Reading nanobody substitutions against a Pseudomonas methylesterase

The target is a protein-glutamate methylesterase from Pseudomonas, possibly just one domain of it. The binder is a nanobody of 124 residues. Every structure and binding outcome here is computed, and nothing has been measured.

Target sequence: MVVIGTSSGGLVALREMFGAMPEDFNAPIAITMHIGDRSLLPELLSTASPFPARFAKEGDLLIPGAVLIAPPGSHLLIGNGVVHLGHGAKENYCRPAIDPMFRSAAFSYRERAIAVLLTGELDDGTVGAQAVKSCGGVVVVQDPAEAESPSMPRSALDFFQVDHCLKLRAISPQLSELIRTSSERPNKNVS

Starting nanobody: QVQLQESGGGLVQAGGSLRLSCAASGRTFSIRLVGWFRQAPGKEREFVATVLWSSGTTVYADFVKGRFTLSRDNAKNMVYLQMNSLKPEDTAVYYCGAGVGRFAGTTEEFYDYWGQGTQVTVSS

A model of the two together, with the target as the first chain:
């Protein structure tokens, strides 16, 4: 499962990343971007993506071939392959916030979780990405040198050892490789 | 157009078992998702279990996990709900739903077609 966090500069970064994504990309994708009441993010991503994108609903299943986006005012939480919308307190002054999505993905997907941090301000997503790595997952960050707002990816690089720091155009190919090698491990559900 | 027909409901004692069937007909090639919901008197319809048609992946509501098993027979366009260790609180009308959309979920809005329902009554 791929979980993506971003903020300032995120729309352009997401559109470029999805433009390079293959039609047979075989993993669920969930996104938290710091957004206000703007409702056009799903439409704008859908025009650049091989997959339909929309705001997540309570009870959405996480399946390949669809992109689910944290809606305004709610955290996107992940449990047992299902989306739950959290209406609890803001985290990192935001709702949706990146950290609760990453943390829930870490606990639910363990080593099958891949966290991606793109361009953004401040440090939301850093602690959640560390949780993904601590649970056996993989962390990918956008190269801060190219990011419109380098603070978010740089915060993760400064906080712990991430697995990949890549230019934006290299992220989708790396995700495809990680998903392919992950699907070759049939004993992933260690009881 | 998809038509759904439930069967296998009835009266059973607590601790007993029932097997519900859902037969799909019509444009069955369009089905992405088949699930079971239930409605007790005075309550809203609630999710029980669902299966993704292509992969066979199943999802269960927390309250029935471990007691119910959902299976499918794609050749016959059939879905089965094996219900074991039944309790009086499982008493409800059970509905089969089918979704044809690109998204899948555990709420009613993901299901475009519904059967008539089959009554399950569990006596103490």
């Amino acid at each position: 499962m791929v979980v993506i966090g971003t903020s300032s500069g995120g729309l352009v970064a997401l559109r470029e990343m999805f433009g390079a994504m293959p039609e047979d990309f075989n993993a669920p994708i969930a996104i938290t971007m710091h957004i206000g009441d703007r409702s056009l993010l799903p439409e704008l991503l859908s025009t650049a993506s091989p997959f339909p994108a929309r705001f997540a609903k309570e009870g959405d299943l996480l399946i390949p071939g669809a992109v689910l986006i944290a809606p305004p005012g709610s955290h996107l939480l992940i449990g047992n392959g299902v989306v739950h919308l959290g209406h609890g307190a803001k985290e990192n002054y935001c709702r949706p916030a990146i950290d609760p999505m990453f943390r829930s993905a870490a606990f639910s997907y363990r080593e099958r979780a891949i966290a991606v941090l793109l361009t953004g301000e401040l440090d939301d997503g850093t602690v959640g990405a560390q949780a993904v790595k601590s649970c056996g997952g993989v962390v990918v960050v956008q190269d801060p040198a190219e990011a419109e707002s380098p603070s978010m990816p740089r915060s993760a690089l400064d906080f712990f050892q991430v697995d990949h720091c890549l230019k934006l155009r290299a992220i989708s190919p790396q995700l495809s490789e990680l998903i392919r090698t992950s699907s070759e491990r049939p004993n992933k559900n260690v009881s | 157009q998809v038509q759904l027909q439930e069967s296998g409901g009835g009266l059973v004692q607590a601790g007993g078992s029932l097997r519900l069937s859902c037969a799909a007909s019509g444009r069955t090639f369009s089905i992405r998702l088949v699930g079971w919901f239930r409605q007790a008197p005075g309550k809203e319809r609630e999710f029980v279990a669902t299966v993704l048609w292509s992969s066979g992946t199943t999802v269960y509501a927390d309250f029935v996990k471990g007691r119910f098993t959902l299976s499918r027979d794609n050749a016959k366009n059939m879905v089965y709900l094996q219900m074991n260790s039944l309790k009086p609180e499982d008493t409800a009308v059970y509905y089969c739903g089918a979704g044809v959309g690109r998204f899948a979920g555990t709420t009613e809005e993901f299901y475009d077609y519904w059967g008539q329902g089959t009554q399950v009554t569990v006596s103490s």

The target site combines strand residues A53, R54, A66, V67, L68 and V82 with loop residues P52, K57 through P64, N80 and G81. Numbering runs sequentially along each chain rather than following an antibody scheme, and all substitutions are in the binder.

At the start, the binder's CDR2 loop sets L52 against target I63 and V59 against target L61. In CDR3, R102 meets target P52, F103 lies against target P52, R54, A66 and L68, and F110 covers target G59 and D60. Binder A104 and T106 make backbone hydrogen bonds with target L61 and G59, respectively. Each design is built on and compared with the current lead, initially this starting nanobody.

What does G105->I in CDR3 do?

Prediction: It is computed to be unfavorable. Binder G105 only grazes target G59, D60 and L61, and with isoleucine the model cannot place the nanobody reliably. A branched hydrocarbon may fit poorly between two residues that bond to the target's backbone.

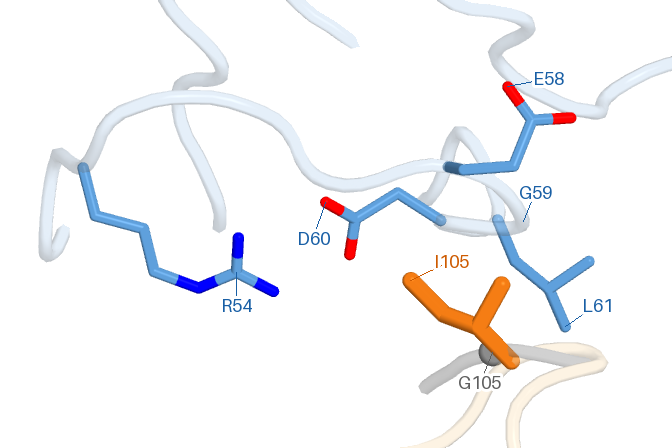
G105->I laid onto the earlier pose near target G59, D60 and L61, with the old residue gray, the new one orange and target residues blue. These views use one predicted model apiece and draw its polar contacts as dashes; only those that persist from model to model count as bonds in the text.

How does a design with T50->D, G105->R and E109->M compare?

Prediction: Computed binding goes down. Binder T50 in CDR2 and G105 and E109 in CDR3 make only glancing contacts, with target L61, the G59 to L61 stretch and K57, respectively. No dependable pose emerges, and the three effects cannot be separated.

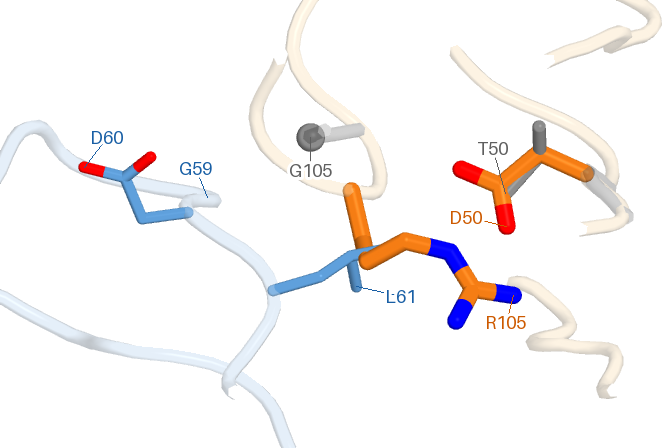
G105->R and T50->D laid onto the earlier pose, beside target G59, D60 and L61.

What follows from T50->A, F103->H and A104->L together?

Prediction: The design is less likely to bind, by the model. Its placement becomes uncertain. Histidine offers a smaller, more polar ring than binder F103, and leucine could crowd the backbone pairing of A104 with target L61. Either might contribute, as might trimming T50.

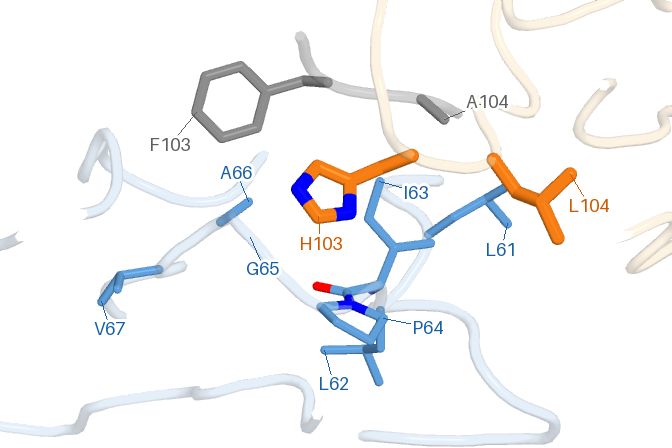
F103->H and A104->L laid onto the earlier pose, along target L61 through V67.

What is the effect of T106->I in CDR3?

Prediction: It is expected to help, and this design becomes the current lead. Isoleucine keeps the backbone pairing with target G59, gives up threonine's additional hydrogen bond there, and nestles against target G59, L61 and V82. Covering those nonpolar surfaces appears to be worth more than the hydroxyl.

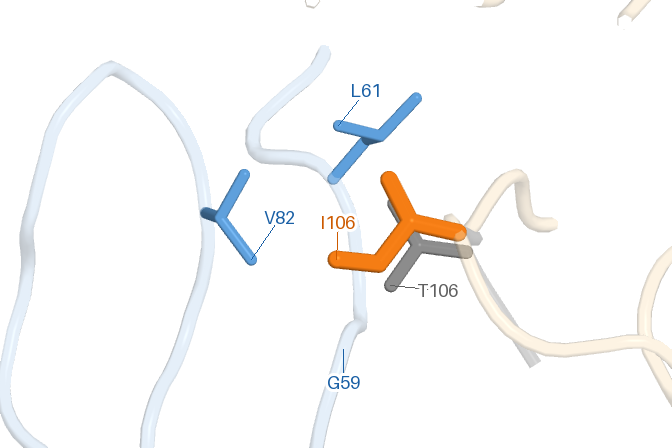
T106->I with target G59, L61 and V82.

Does R102->K in CDR3 change anything?

Prediction: Computed binding stays about level, so the lead stands. Lysine rests against target P52 as arginine does. Both are long and positively charged, and the contact probably has no special need for arginine's tip.

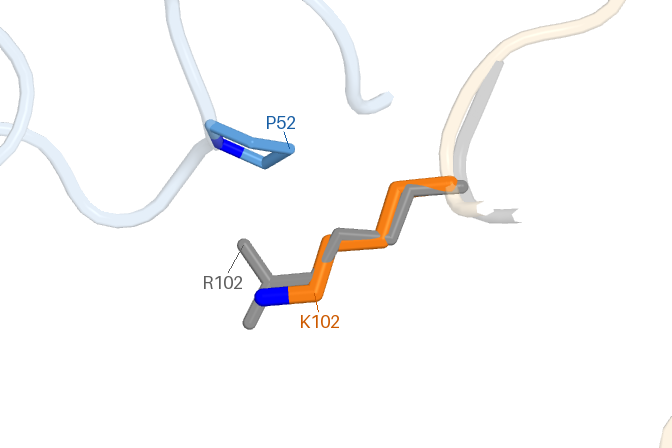
R102->K beside target P52.

What happens with L52->M, V59->A and F103->Q?

Prediction: The combination is computed to be strongly unfavorable. The model finds no convincing arrangement. Binder L52, V59 and F103 normally supply nonpolar contact with target I63, L61 and the patch around L68, respectively. Shrinking V59 and losing the aromatic ring are plausible costs, but no substitution is isolated.

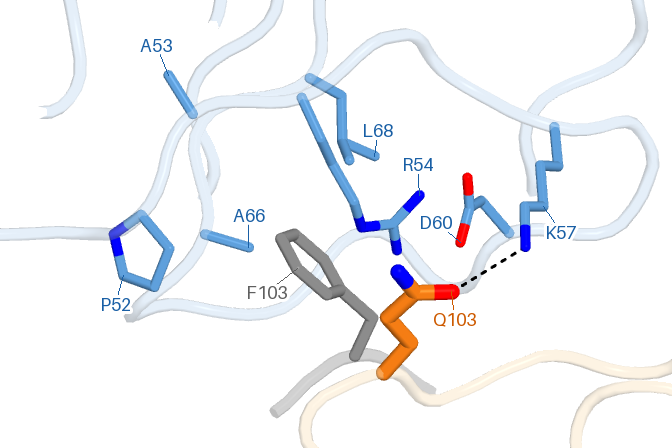
F103->Q among target P52, R54, A66 and L68.

How do V59->Y and F103->W fare as a pair?

Prediction: The model finds this design more likely to bind, and both substitutions enter the lead. Binder Y59 keeps valine's contact with target L61 and reaches G81. Binder W103 retains target P52, R54, A66 and L68 and adds A53. Both larger side chains cover more surface, so neither can take the credit alone.

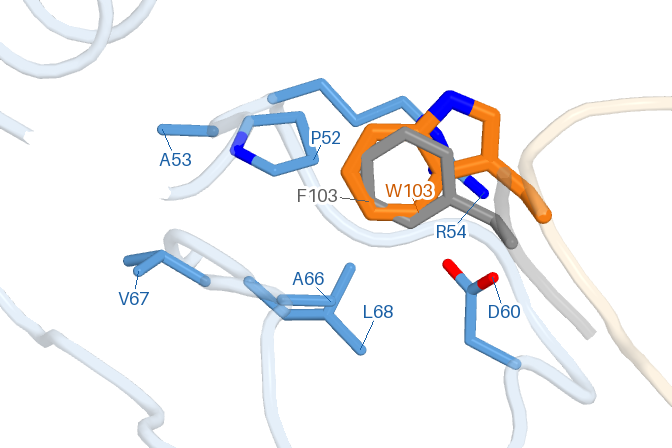
F103->W among target P52, A53, R54, A66 and L68.

What does L52->F in CDR2 bring?

Prediction: Computed binding goes down sharply. Leucine touches target I63, whereas phenylalanine touches both I63 and L61, so the contacts do not explain the drop. The rigid ring may fit less comfortably despite reaching more of the target.

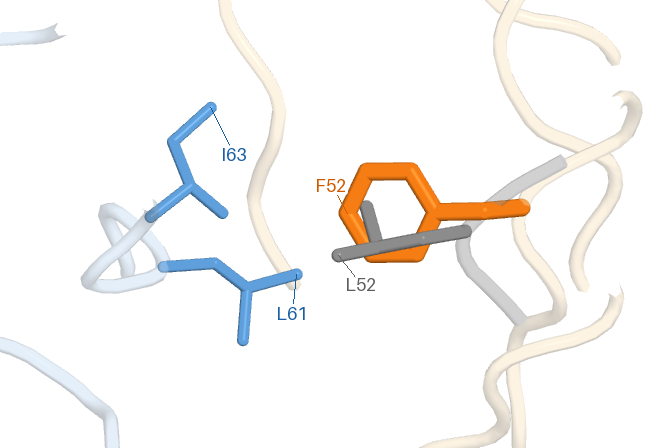
L52->F next to target L61 and I63.

What about G105->N?

Prediction: It is computed to be roughly neutral and is not kept. Where glycine merely brushes the loop, asparagine lies against target G59 and D60 and hydrogen-bonds to D60 and the backbone of E58. Binder F110 meanwhile loses contact with target G59 and D60, which may cancel the gain.

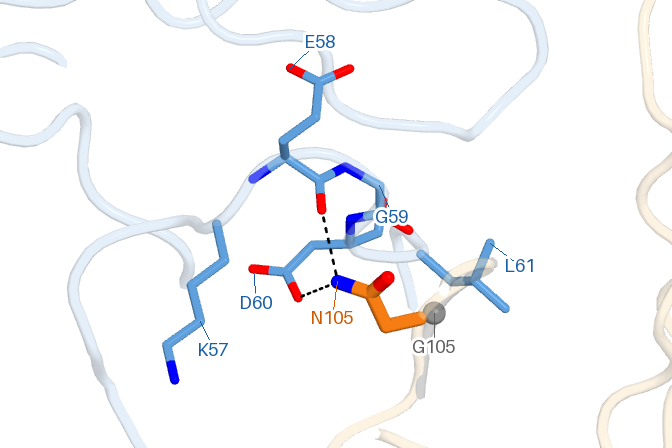
G105->N beside target E58, G59 and D60.

And if T57->I accompanies G105->N?

Prediction: Again the model sees little difference from the lead, which is retained. Binder position 57, in CDR2, has no lasting target contact as either threonine or isoleucine. N105 makes the same hydrogen bonds as before, and F110 again loses its contacts.

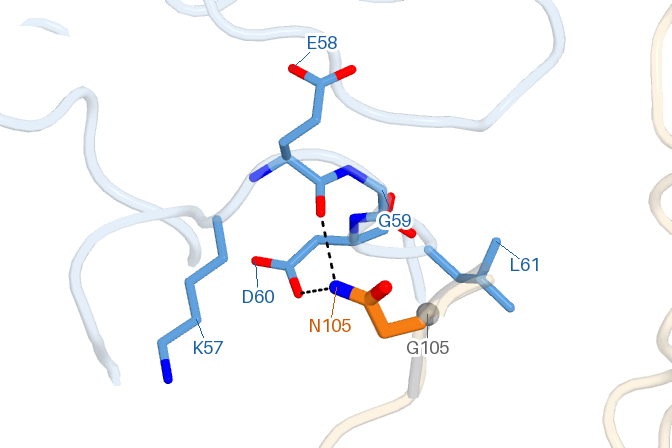
G105->N in this design, with target K57 through L61.

How does L52->D turn out?

Prediction: This substitution is expected to hurt. Binder L52 leans on target I63, but aspartate makes no consistent contact with the target. A short, charged side chain is probably a poor partner for that hydrocarbon surface.

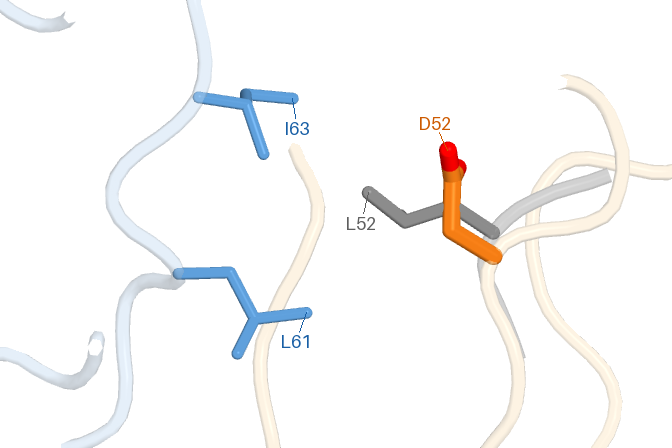
L52->D near target L61 and I63.

What comes of R32->N, Y59->H and A104->E?

Prediction: The design is much less likely to bind, by the model. In CDR1, N32 loses arginine's faint contact with target I63. Binder H59 keeps target L61 and trades G81 for V82. Binder E104 preserves the backbone bond and contact with target L61 and also meets I63. Placing a charge against those nonpolar residues could be costly, though it is not tested alone.

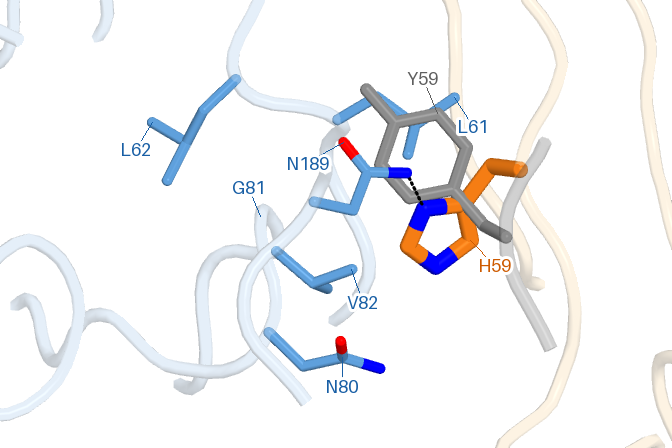
Y59->H near target L61, G81 and V82.

What does G105->R do by itself?

Prediction: It is computed to be highly unfavorable. Glycine's light contact with the target loop gives way to an unresolved pose. Target E58 and D60 might seem inviting to a positive charge, but arginine is probably too bulky for a spot that accepts asparagine.

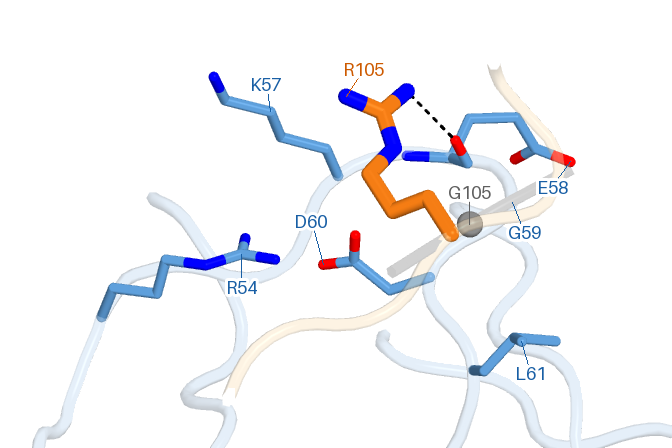
G105->R beside target E58, G59, D60 and L61.

How does G105->I behave in the current lead, which carries Y59, W103 and I106?

Prediction: Computed binding falls steeply. As in the starting nanobody, replacing glycine beside target G59, D60 and L61 leaves no trustworthy pose. Isoleucine is close to asparagine in size, so its branching and inability to make side-chain hydrogen bonds may be the trouble.

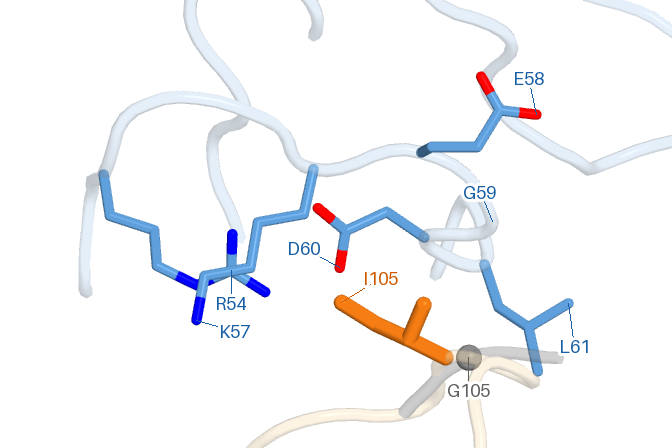
G105->I laid onto the lead's pose, near target E58 through L61.

What results from L33->Q, Y59->V and G105->N?

Prediction: The set is computed to be favorable, and all three pass into the lead. The pose shifts. In CDR1, Q33 skims target L61, where leucine had no stable contact. Binder V59 holds target L61 and meets V82 instead of G81, while N105 bonds to target D60 and the E58 backbone. Binder I106 loses target L61, and F110 loses G59 and D60. Since N105 alone is neutral, the gain presumably involves the other substitutions or their interplay.

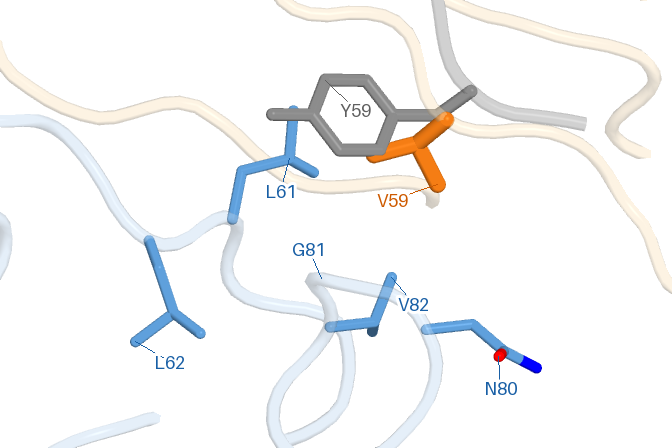
Y59->V near target L61, G81 and V82.

What do L52->P, R102->K and N105->D do together?

Prediction: They are expected to hurt badly. The model no longer settles on a pose. Proline removes leucine's side-chain reach toward target L61 and I63 and may distort CDR2. Aspartate cannot donate asparagine's side-chain hydrogen bonds and would face the like charge of target D60. K102, previously neutral beside target P52, is the least likely cause.

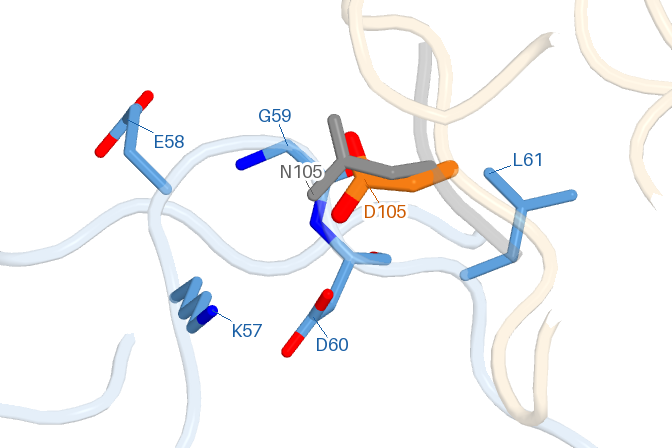
N105->D laid onto the lead's pose, beside target E58, G59 and D60.

What does T57->I do on its own?

Prediction: Computed binding is essentially unchanged, and the lead stays. Isoleucine reaches target P64, where threonine had no persistent contact, but this added touch brings no clear benefit.

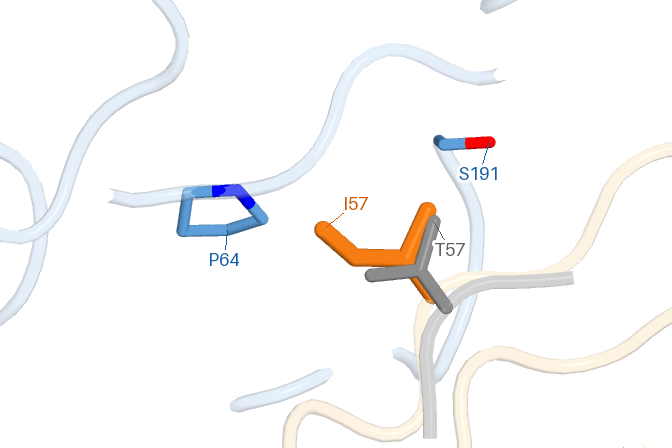
T57->I with target P64 and S191.

The best design overall carries L33->Q, F103->W, G105->N and T106->I, with position 59 back to valine. It is predicted to be far more likely to bind than the starting nanobody, and its modelled interface is confident.

Final nanobody: QVQLQESGGGLVQAGGSLRLSCAASGRTFSIRQVGWFRQAPGKEREFVATVLWSSGTTVYADFVKGRFTLSRDNAKNMVYLQMNSLKPEDTAVYYCGAGVGRWANITEEFYDYWGQGTQVTVSS

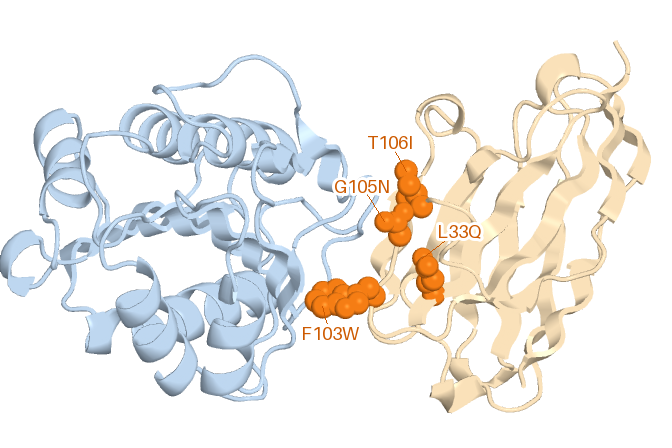
The whole final complex, with the target pale blue, the binder pale orange and side chains that differ from the start as orange spheres.

The predictions favor a binder whose CDR3 pairs with the target's loop backbone, binder A104 with target L61 and binder I106 with target G59, surrounded by well-fitted nonpolar side chains. Isoleucine at binder 106, reaching target V82, is the clearest single gain. Binder 103 appears to want a large aromatic ring across target P52, A53, R54, A66 and L68, although tryptophan is never tested alone. Binder 105 accepts glycine or asparagine, the latter bonding to target D60 and the E58 backbone.

In CDR2, the model favors leucine at 52 against target L61 and I63, with T50 and V59 also covering target L61. Tyrosine at 59 features in a favorable design too. Binder 102 takes arginine or lysine beside target P52, and binder 57 is indifferent to threonine or isoleucine.

The predictions argue against isoleucine or arginine at binder 105 and phenylalanine or aspartate at binder 52. Smaller polar residues at 103, larger residues at 104 and aspartate at 105 are also suspect, though they appear only in unfavorable combinations. Extra contacts alone do not reliably raise computed binding at this site.